User: The target is a DUF6455 domain-containing protein from Jannaschia, possibly just one domain of it: MSRPHPMGDTRTHLMLFRTMAAQTGADTLRAFEEGTLDADGWVDAVERCRDCRWVEGCQRFLARPAEGRKAVPQDCANADLLREIVLPG

The starting design is a 65-residue minibinder: DEESLRRYEDVMKVLKEMISKNEQKSKYGKGEGSEEIKKELKEFKILLKRLKELYKEEKKKLKNQ

A model of the two together, with the target as the first chain:
């Protein structure tokens, strides 16, 4: 059955967000410790990812092999958050 | 609001599952990815604890409407 925009499931998008953070070097644990990311912000990030219309692009980006950290993709629903975490200040 | 409760609950359920799985891996946990698993466990446990607190607070707000 078709729907306007089915939200992605929470487990899948939590894993996608985690993987994106890891590959871009966004240390979310450090952000928690510093107070720039809290639990509500984490849930918001997962929710934004669940609503994302760029899921196939995200999966292709994450599947691309890389030797070092990847730059945060502009099309990621959490791009602004991840860039903030990646930058030390 | 009730949307926030659902979102917290969904994430907490996934975190509990991932913590359980990662604790099993940590017990075997010599070799590949052991430090990454420990870091992930720490983050998820902190997140779960904070979400339980937010959930209780939001539930109180809804009861007082």
């Amino acid at each position: 059955m078709s729907r306007p925009h089915p939200m992605g499931d929470t487990r899948t998008h939590l894993m996608l967000f985690r993987t994106m953070a890891a590959q871009t070097g966004a240390d979310t644990l450090r952000a928690f410790e510093e107070g720039t990311l809290d639990a509500d912000g984490w849930v918001d990030a997962v929710e934004r990812c669940r609503d994302c219309r760029w899921v196939e692009g995200c999966q292709r980006f994450l599947a691309r092999p890389a030797e070092g950290r990847k730059a945060v993709p502009q099309d990621c629903a959490n791009a602004d958050l991840l860039r903030e975490i990646v930058l030390p200040g | 609001d009730e949307e926030s409760l659902r979102r917290y609950e969904d994430v907490m359920k996934v975190l509990k599952e991932m913590i359980s799985k990662n604790e099993q891996k940590s017990k075997y946990g010599k070799g590949e990815g052991s430090e990454e698993i420990k870091k992930e466990l720490k983050e998820f446990k902190i997140l779960l604890k904070r979400l339980k607190e937010l959930y209780k607070e939001e539930k109180k707000k809804l009861k007082n409407q």

Where do they meet?

Model: The site is mostly helical. Target Leu14, Met15, Leu29, Phe32, Ala39, Trp42 and Val43 offer nonpolar surface, accompanied by basic Arg11 and Arg18 and acidic Asp27, Glu33, Asp40 and Glu47. The binder lays two helices against it. Every structure and outcome here is computed, not measured.

User: Each step modifies the best design so far, the incumbent, and is compared with it. Take L47Y. In the binder's second helix, Leu47 packs against target Phe32, Ala39 and Trp42.

Model: The change is predicted to be tolerated, and the incumbent stays. Tyr47 keeps target Phe32 and Trp42 and hydrogen-bonds to Thr28, but leaves Ala39. Binder Lys39 also loses its salt bridge, so gains and losses may cancel.

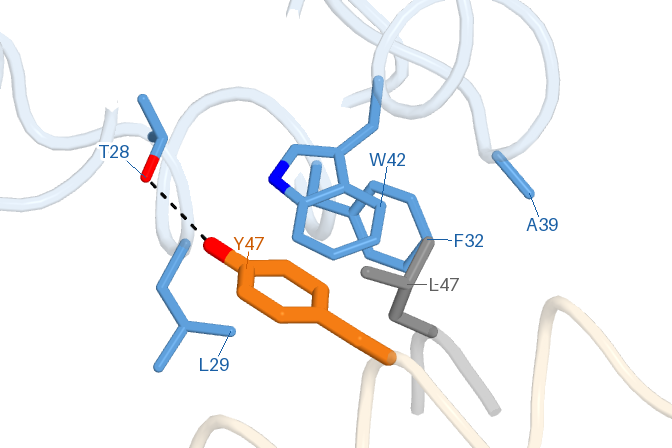
L47Y beside target Thr28, Phe32 and Trp42, with the old side chain gray, the new one orange and target residues blue. Throughout, dashed lines are the polar contacts of just the one model drawn; a bond that most other predictions lack is treated as absent in the text.

User: What about E43K? Binder Glu43, on the same helix, hydrogen-bonds to target Thr28 and Trp42 and rests against Thr28, Leu29 and Phe32.

Model: Computed binding goes down sharply. Lys43 retains only target Leu29, and binder Phe44 loses target Trp42. A long, positive side chain probably fits poorly in this largely nonpolar spot near target Arg18.

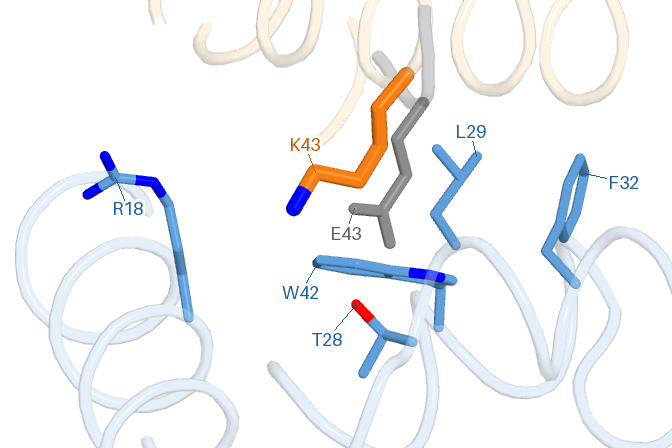
E43K among target Arg18, Thr28, Leu29, Phe32 and Trp42.

User: And Y8E+E43L+L47F+L54K? Besides Glu43 and Leu47, this replaces first-helix Tyr8, which hydrogen-bonds to target Asp40 and touches Val43, and second-helix Leu54, which touches target Ala39.

Model: This is expected to be a weaker binder. Glu8 puts negative charge beside target Asp40, although Lys54 forms a salt bridge there. Leu43 touches target Leu29 and Trp42 without hydrogen bonds, while Phe47 keeps leucine's partners. Repulsion and lost hydrogen bonds may contribute, but no single change can be blamed.

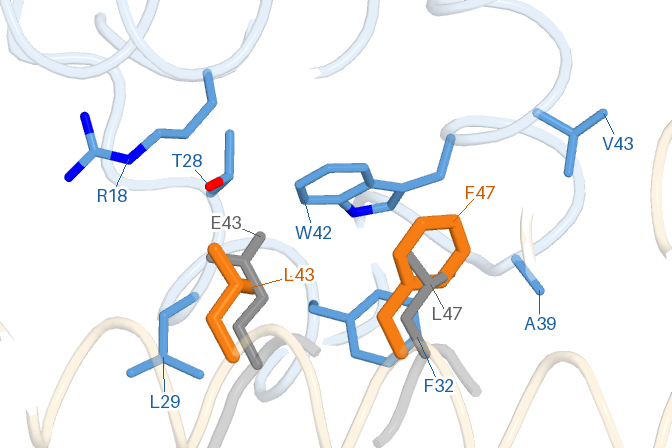
E43L and L47F near target Leu29, Phe32, Ala39 and Trp42.

User: How about E3D+M18E+Y28I+I46M? In the first helix, Glu3 and Tyr28 have no lasting target contact, and Met18 lies against target Leu14 and Met15. Second-helix Ile46 grazes target Leu29.

Model: The set is predicted to be advantageous and becomes the incumbent. Glu18 forms a salt bridge with target Arg11 while keeping Met15. Met46 reaches target Phe32, and binder Arg50 settles against target Ala39. Asp3 and Ile28 remain out of contact. Charge pairing and extra packing are plausible causes, though their shares cannot be separated.

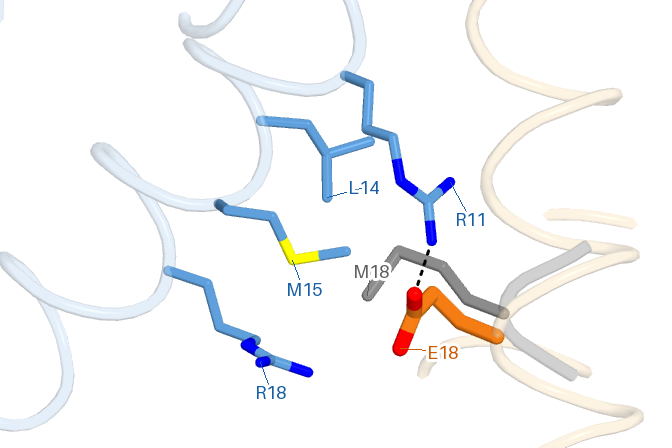
M18E beside target Arg11, Leu14, Met15 and Arg18.

User: Consider E17L+E18P+K21Q+K39M. Binder Glu17 and Glu18 form salt bridges with target Arg11, and Lys21 sits near that same positive charge. Second-helix Lys39 pairs with target Asp27 and touches Leu29.

Model: Computed binding goes down. Leu17 and Pro18 only brush target Arg11, Gln21 makes no steady contact, and Met39 keeps just target Leu29. Losing the salt bridges likely outweighs any relief from repulsion, and proline may also disturb the helix.

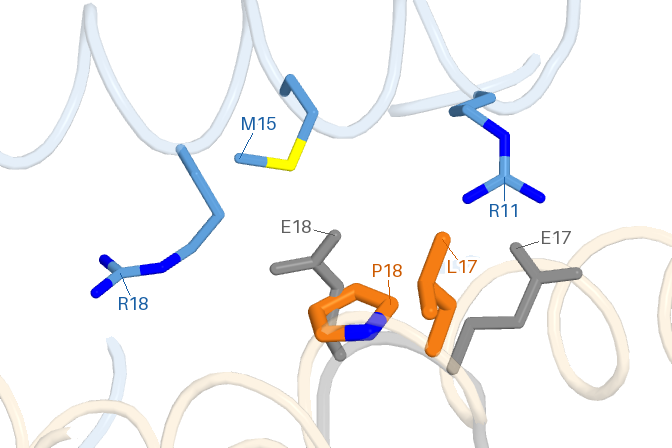
E17L and E18P near target Arg11, Met15 and Arg18.

User: What does V11I do? Binder Val11, in the first helix, touches target Val43.

Model: Computed binding holds about level, so the incumbent stays. Ile11 reaches target Val46 as well as Val43, but binder Leu51 loses target Ala39 and Val43. The extra methyl group seems to redistribute the packing.

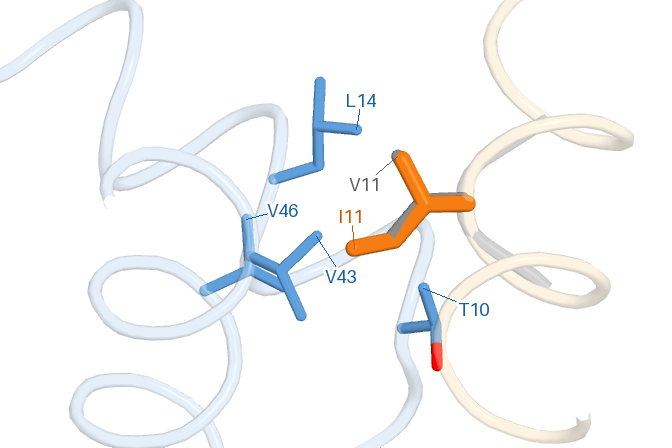
V11I with target Thr10, Leu14, Val43 and Val46.

User: And E43S? In the incumbent, Glu43 hydrogen-bonds to target Thr28 and Trp42, and packs against them and Leu29.

Model: This is expected to be a stronger binder, and it is carried forward. Ser43 touches only target Leu29, while binder Met46 gains target Glu33 and binder Arg50 shifts from target Ala39 to Phe32. The glutamate's hydrogen bonds appear dispensable. A small, neutral residue may avoid the cost of burying a charge here, which would also fit the lysine result.

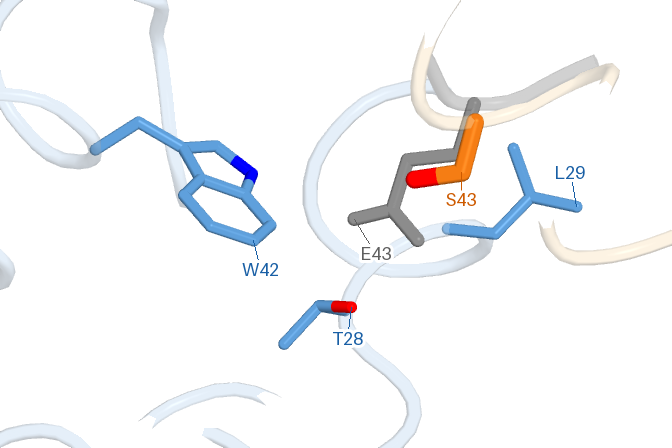
E43S beside target Thr28, Leu29 and Trp42.

User: What about R7K? Early in the binder's first helix, Arg7 lies against target Val43 and Glu47.

Model: The swap is predicted to be tolerated, without displacing the incumbent. Lys7 keeps the same partners, presumably because it too offers a long side chain with a positive tip.

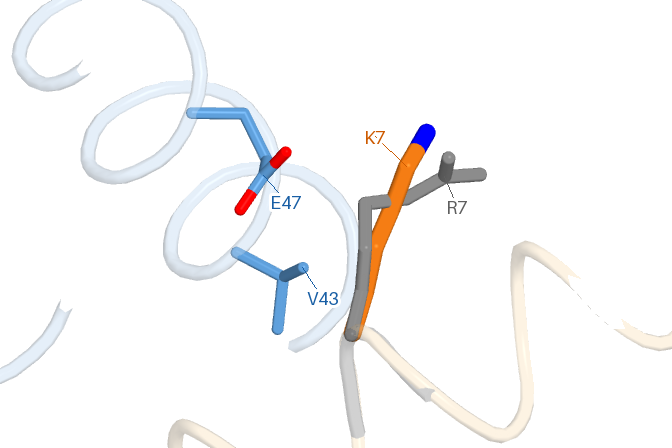
R7K next to target Val43 and Glu47.

User: Take E18R+K39W+L47M+R50K. Binder Glu18 pairs with target Arg11, and binder Lys39 with target Asp27. Leu47 sits on target Phe32, Ala39 and Trp42, and second-helix Arg50 on target Phe32.

Model: Together they are predicted to be damaging. Binder Arg18 now faces the like charge of target Arg11. Trp39 hydrogen-bonds to target Asp27 and packs against target Arg18 and Leu29. Met47 keeps leucine's partners, and Lys50 merely skims target Ala39. The charge reversal is a reasonable suspect, but it is not isolated.

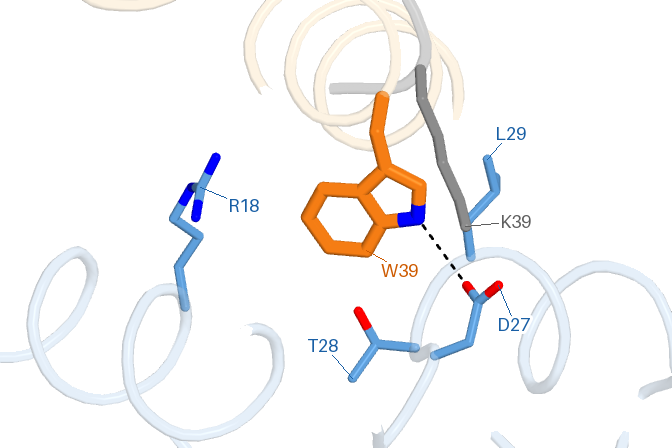
K39W among target Arg18, Asp27, Thr28 and Leu29.

User: How does L15R fare? Binder Leu15, in the first helix, makes only glancing contact with target Leu14.

Model: It is expected to be a far weaker binder. The prediction cannot place it reliably on the target, so there are no new contacts to interpret. Arginine might bring charge into a nonpolar space near target Leu14 and Trp42, or upset packing between the binder's helices.

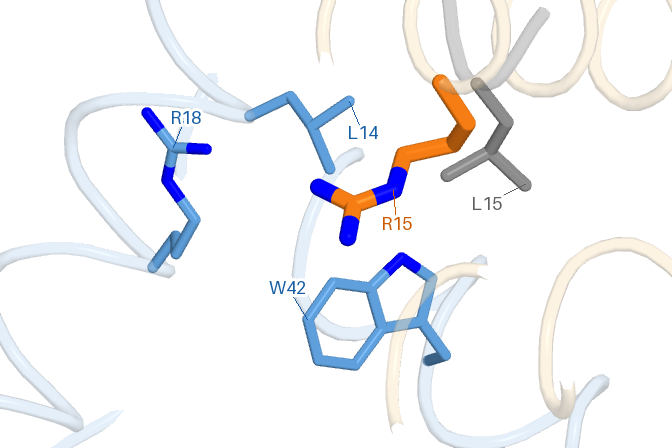
L15R with target Leu14, Arg18 and Trp42.

User: What of V11I now that the incumbent carries Ser43? Here Val11 only brushes target Thr10, Leu14 and Val43.

Model: Again it is predicted to be tolerated, and it is not adopted. Ile11 packs against target Leu14, Val43 and Val46, while binder Leu51 loses target Val43. The same trade appears to be at work.

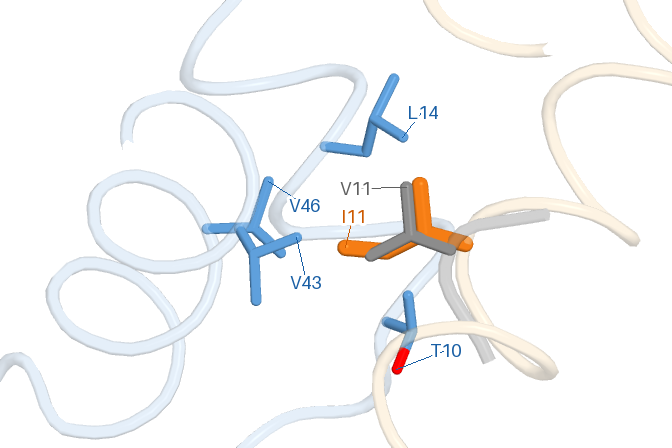
V11I amid target Thr10, Leu14, Val43 and Val46.

User: And K39H? Binder Lys39 has its salt bridge to target Asp27 and leans on Leu29.

Model: Computed binding is essentially unchanged, and lysine stays. His39 hydrogen-bonds to target Asp27 and still touches Leu29, suggesting that a hydrogen bond can stand in for the salt bridge.

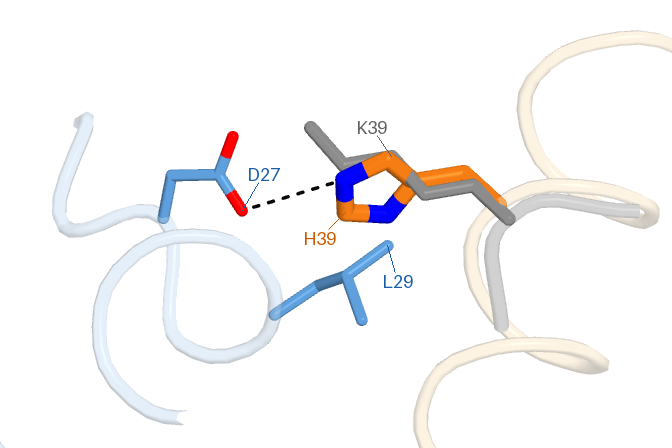
K39H beside target Asp27 and Leu29.

User: What about G33E? Gly33, in the loop joining the binder's helices, has no steady target contact.

Model: It is expected to bind about as well as the incumbent, which remains. The new glutamate is also out of contact, and the loop seems able to accommodate a side chain.

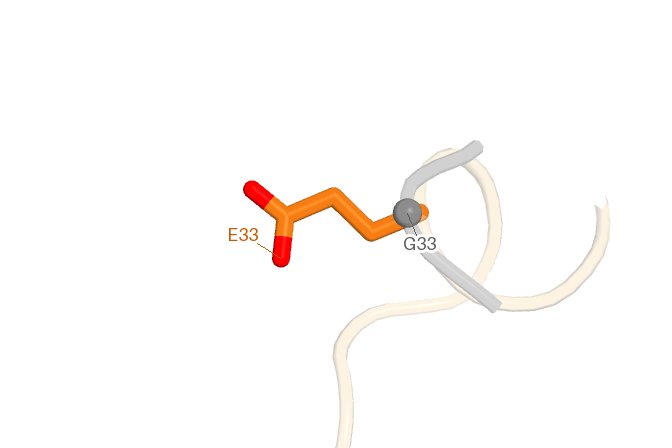
G33E, with no target residue close enough to show.

User: And E36K? Glu36, early in the binder's second helix, does not consistently touch the target.

Model: The reversal is predicted to be tolerated but is not kept. Lys36 finds no partner either, so its charge probably matters little at this distance.

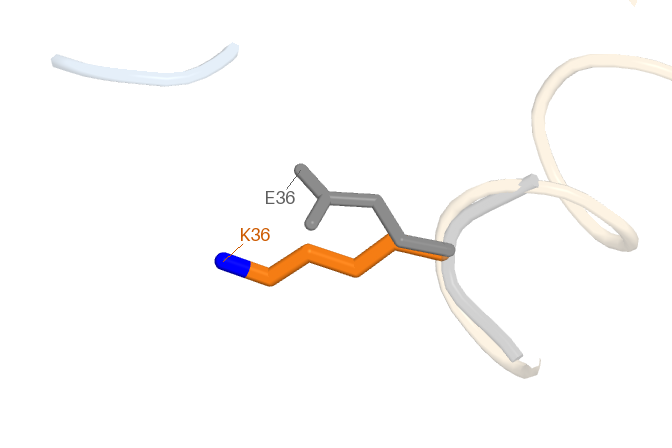
E36K, with no target residue within drawing range.

User: How about R7E, replacing the binder arginine that rests on target Val43 and Glu47?

Model: Computed binding goes down. Glu7 sits close to target Glu47, and binder Tyr8 loses its hydrogen bond to target Asp40. A new salt bridge from binder Arg50 to target Asp38 does not make up for it. Since lysine is tolerated here, repulsion is the likely cause.

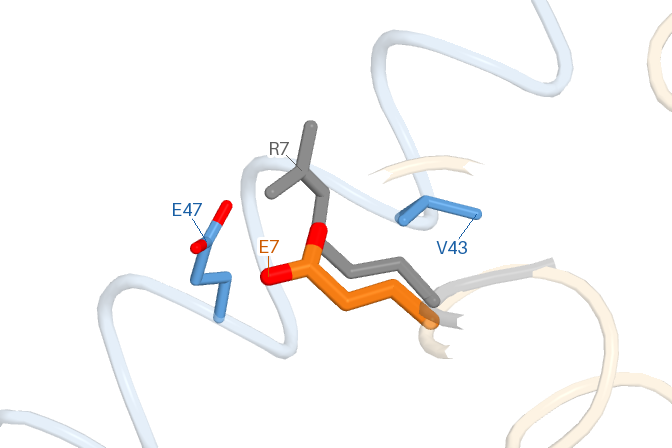
R7E near target Val43 and Glu47.

User: What does D1S do? Asp1, at the binder's amino terminus, has no lasting contact with the target.

Model: It is predicted to be advantageous and gives the new incumbent. Ser1 is likewise out of contact, and the only addition is binder Arg50 touching target Ala39. That also appears in neutral steps, so the contacts do not explain the gain.

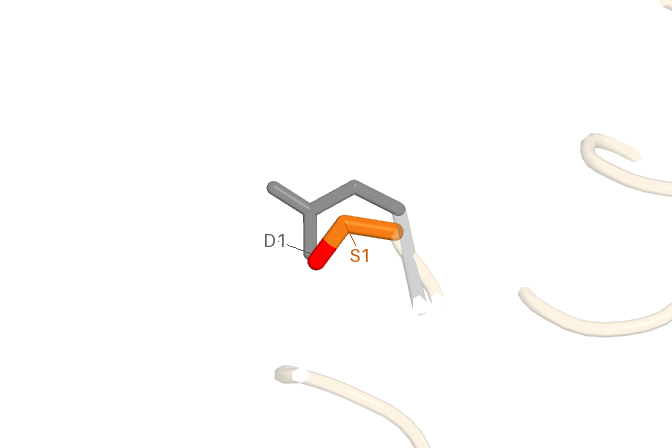
D1S, with no target residue near enough to draw.

User: And K52Q? Lys52, on the binder's second helix, makes no steady target contact.

Model: Computed binding stays about the same, as does the incumbent. Gln52 leaves the interface unaltered, probably because it faces solvent.

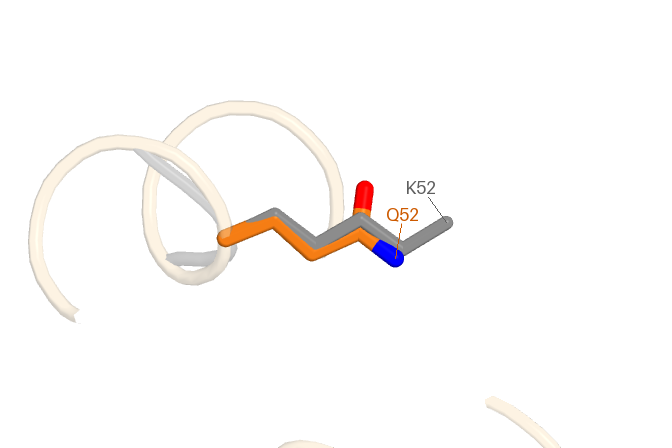
K52Q, with no target residue close enough to appear.

User: What about L54H? Binder Leu54 now only grazes target Ala39 and Asp40.

Model: This is predicted to be severely damaging. His54 packs against target Ala39, while binder Leu47 and Arg50 lose that residue and binder Leu51 loses target Val43. Binder Arg7 gains a salt bridge to target Glu47, to no avail. The rigid, polar ring may pry neighboring side chains off the target.

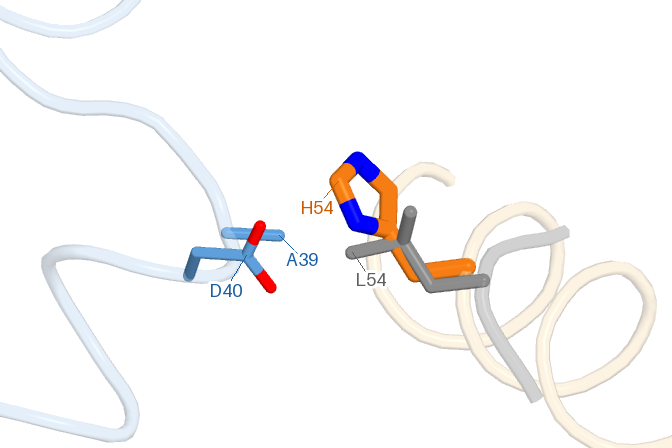
L54H beside target Ala39 and Asp40.

User: Which design comes out best?

Model: The one carrying D1S+E3D+M18E+Y28I+E43S+I46M. It has a confidently modelled interface and is expected to be a much stronger binder than the start: SEDSLRRYEDVMKVLKEEISKNEQKSKIGKGEGSEEIKKELKSFKMLLKRLKELYKEEKKKLKNQ

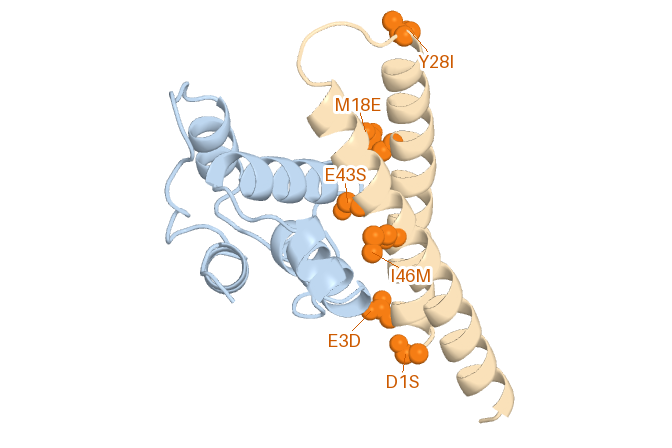
The whole final complex, with the target pale blue, the binder pale orange and side chains differing from the start as orange spheres.

User: So what does this target want from a binder?

Model: The predictions favor nonpolar packing bordered by matched charges. Binder Met46, Leu47, Arg50 and Leu51 together cover target Phe32, Ala39, Trp42 and Val43, and position 47 also accepts tyrosine. Binder Val14 covers target Thr10, Arg11 and Leu14. At binder position 43, beside target Leu29, small, neutral serine does best among the residues tried.

Around that core, the favored design sets Glu17 and Glu18 against target Arg11, Glu40 against target Arg18, and Lys42 against target Glu33, though these pairs are not tested singly. Binder Tyr8 hydrogen-bonds to target Asp40. Position 7 suits arginine or lysine near target Glu47, and position 39 suits lysine or histidine near target Asp27.

The predictions argue against glutamate at binder position 7, lysine at 43 and, less certainly, proline or arginine at 18. They also favor keeping Leu15 and Leu54: both touch the target only lightly, yet arginine at 15 or histidine at 54 sharply lowers computed binding.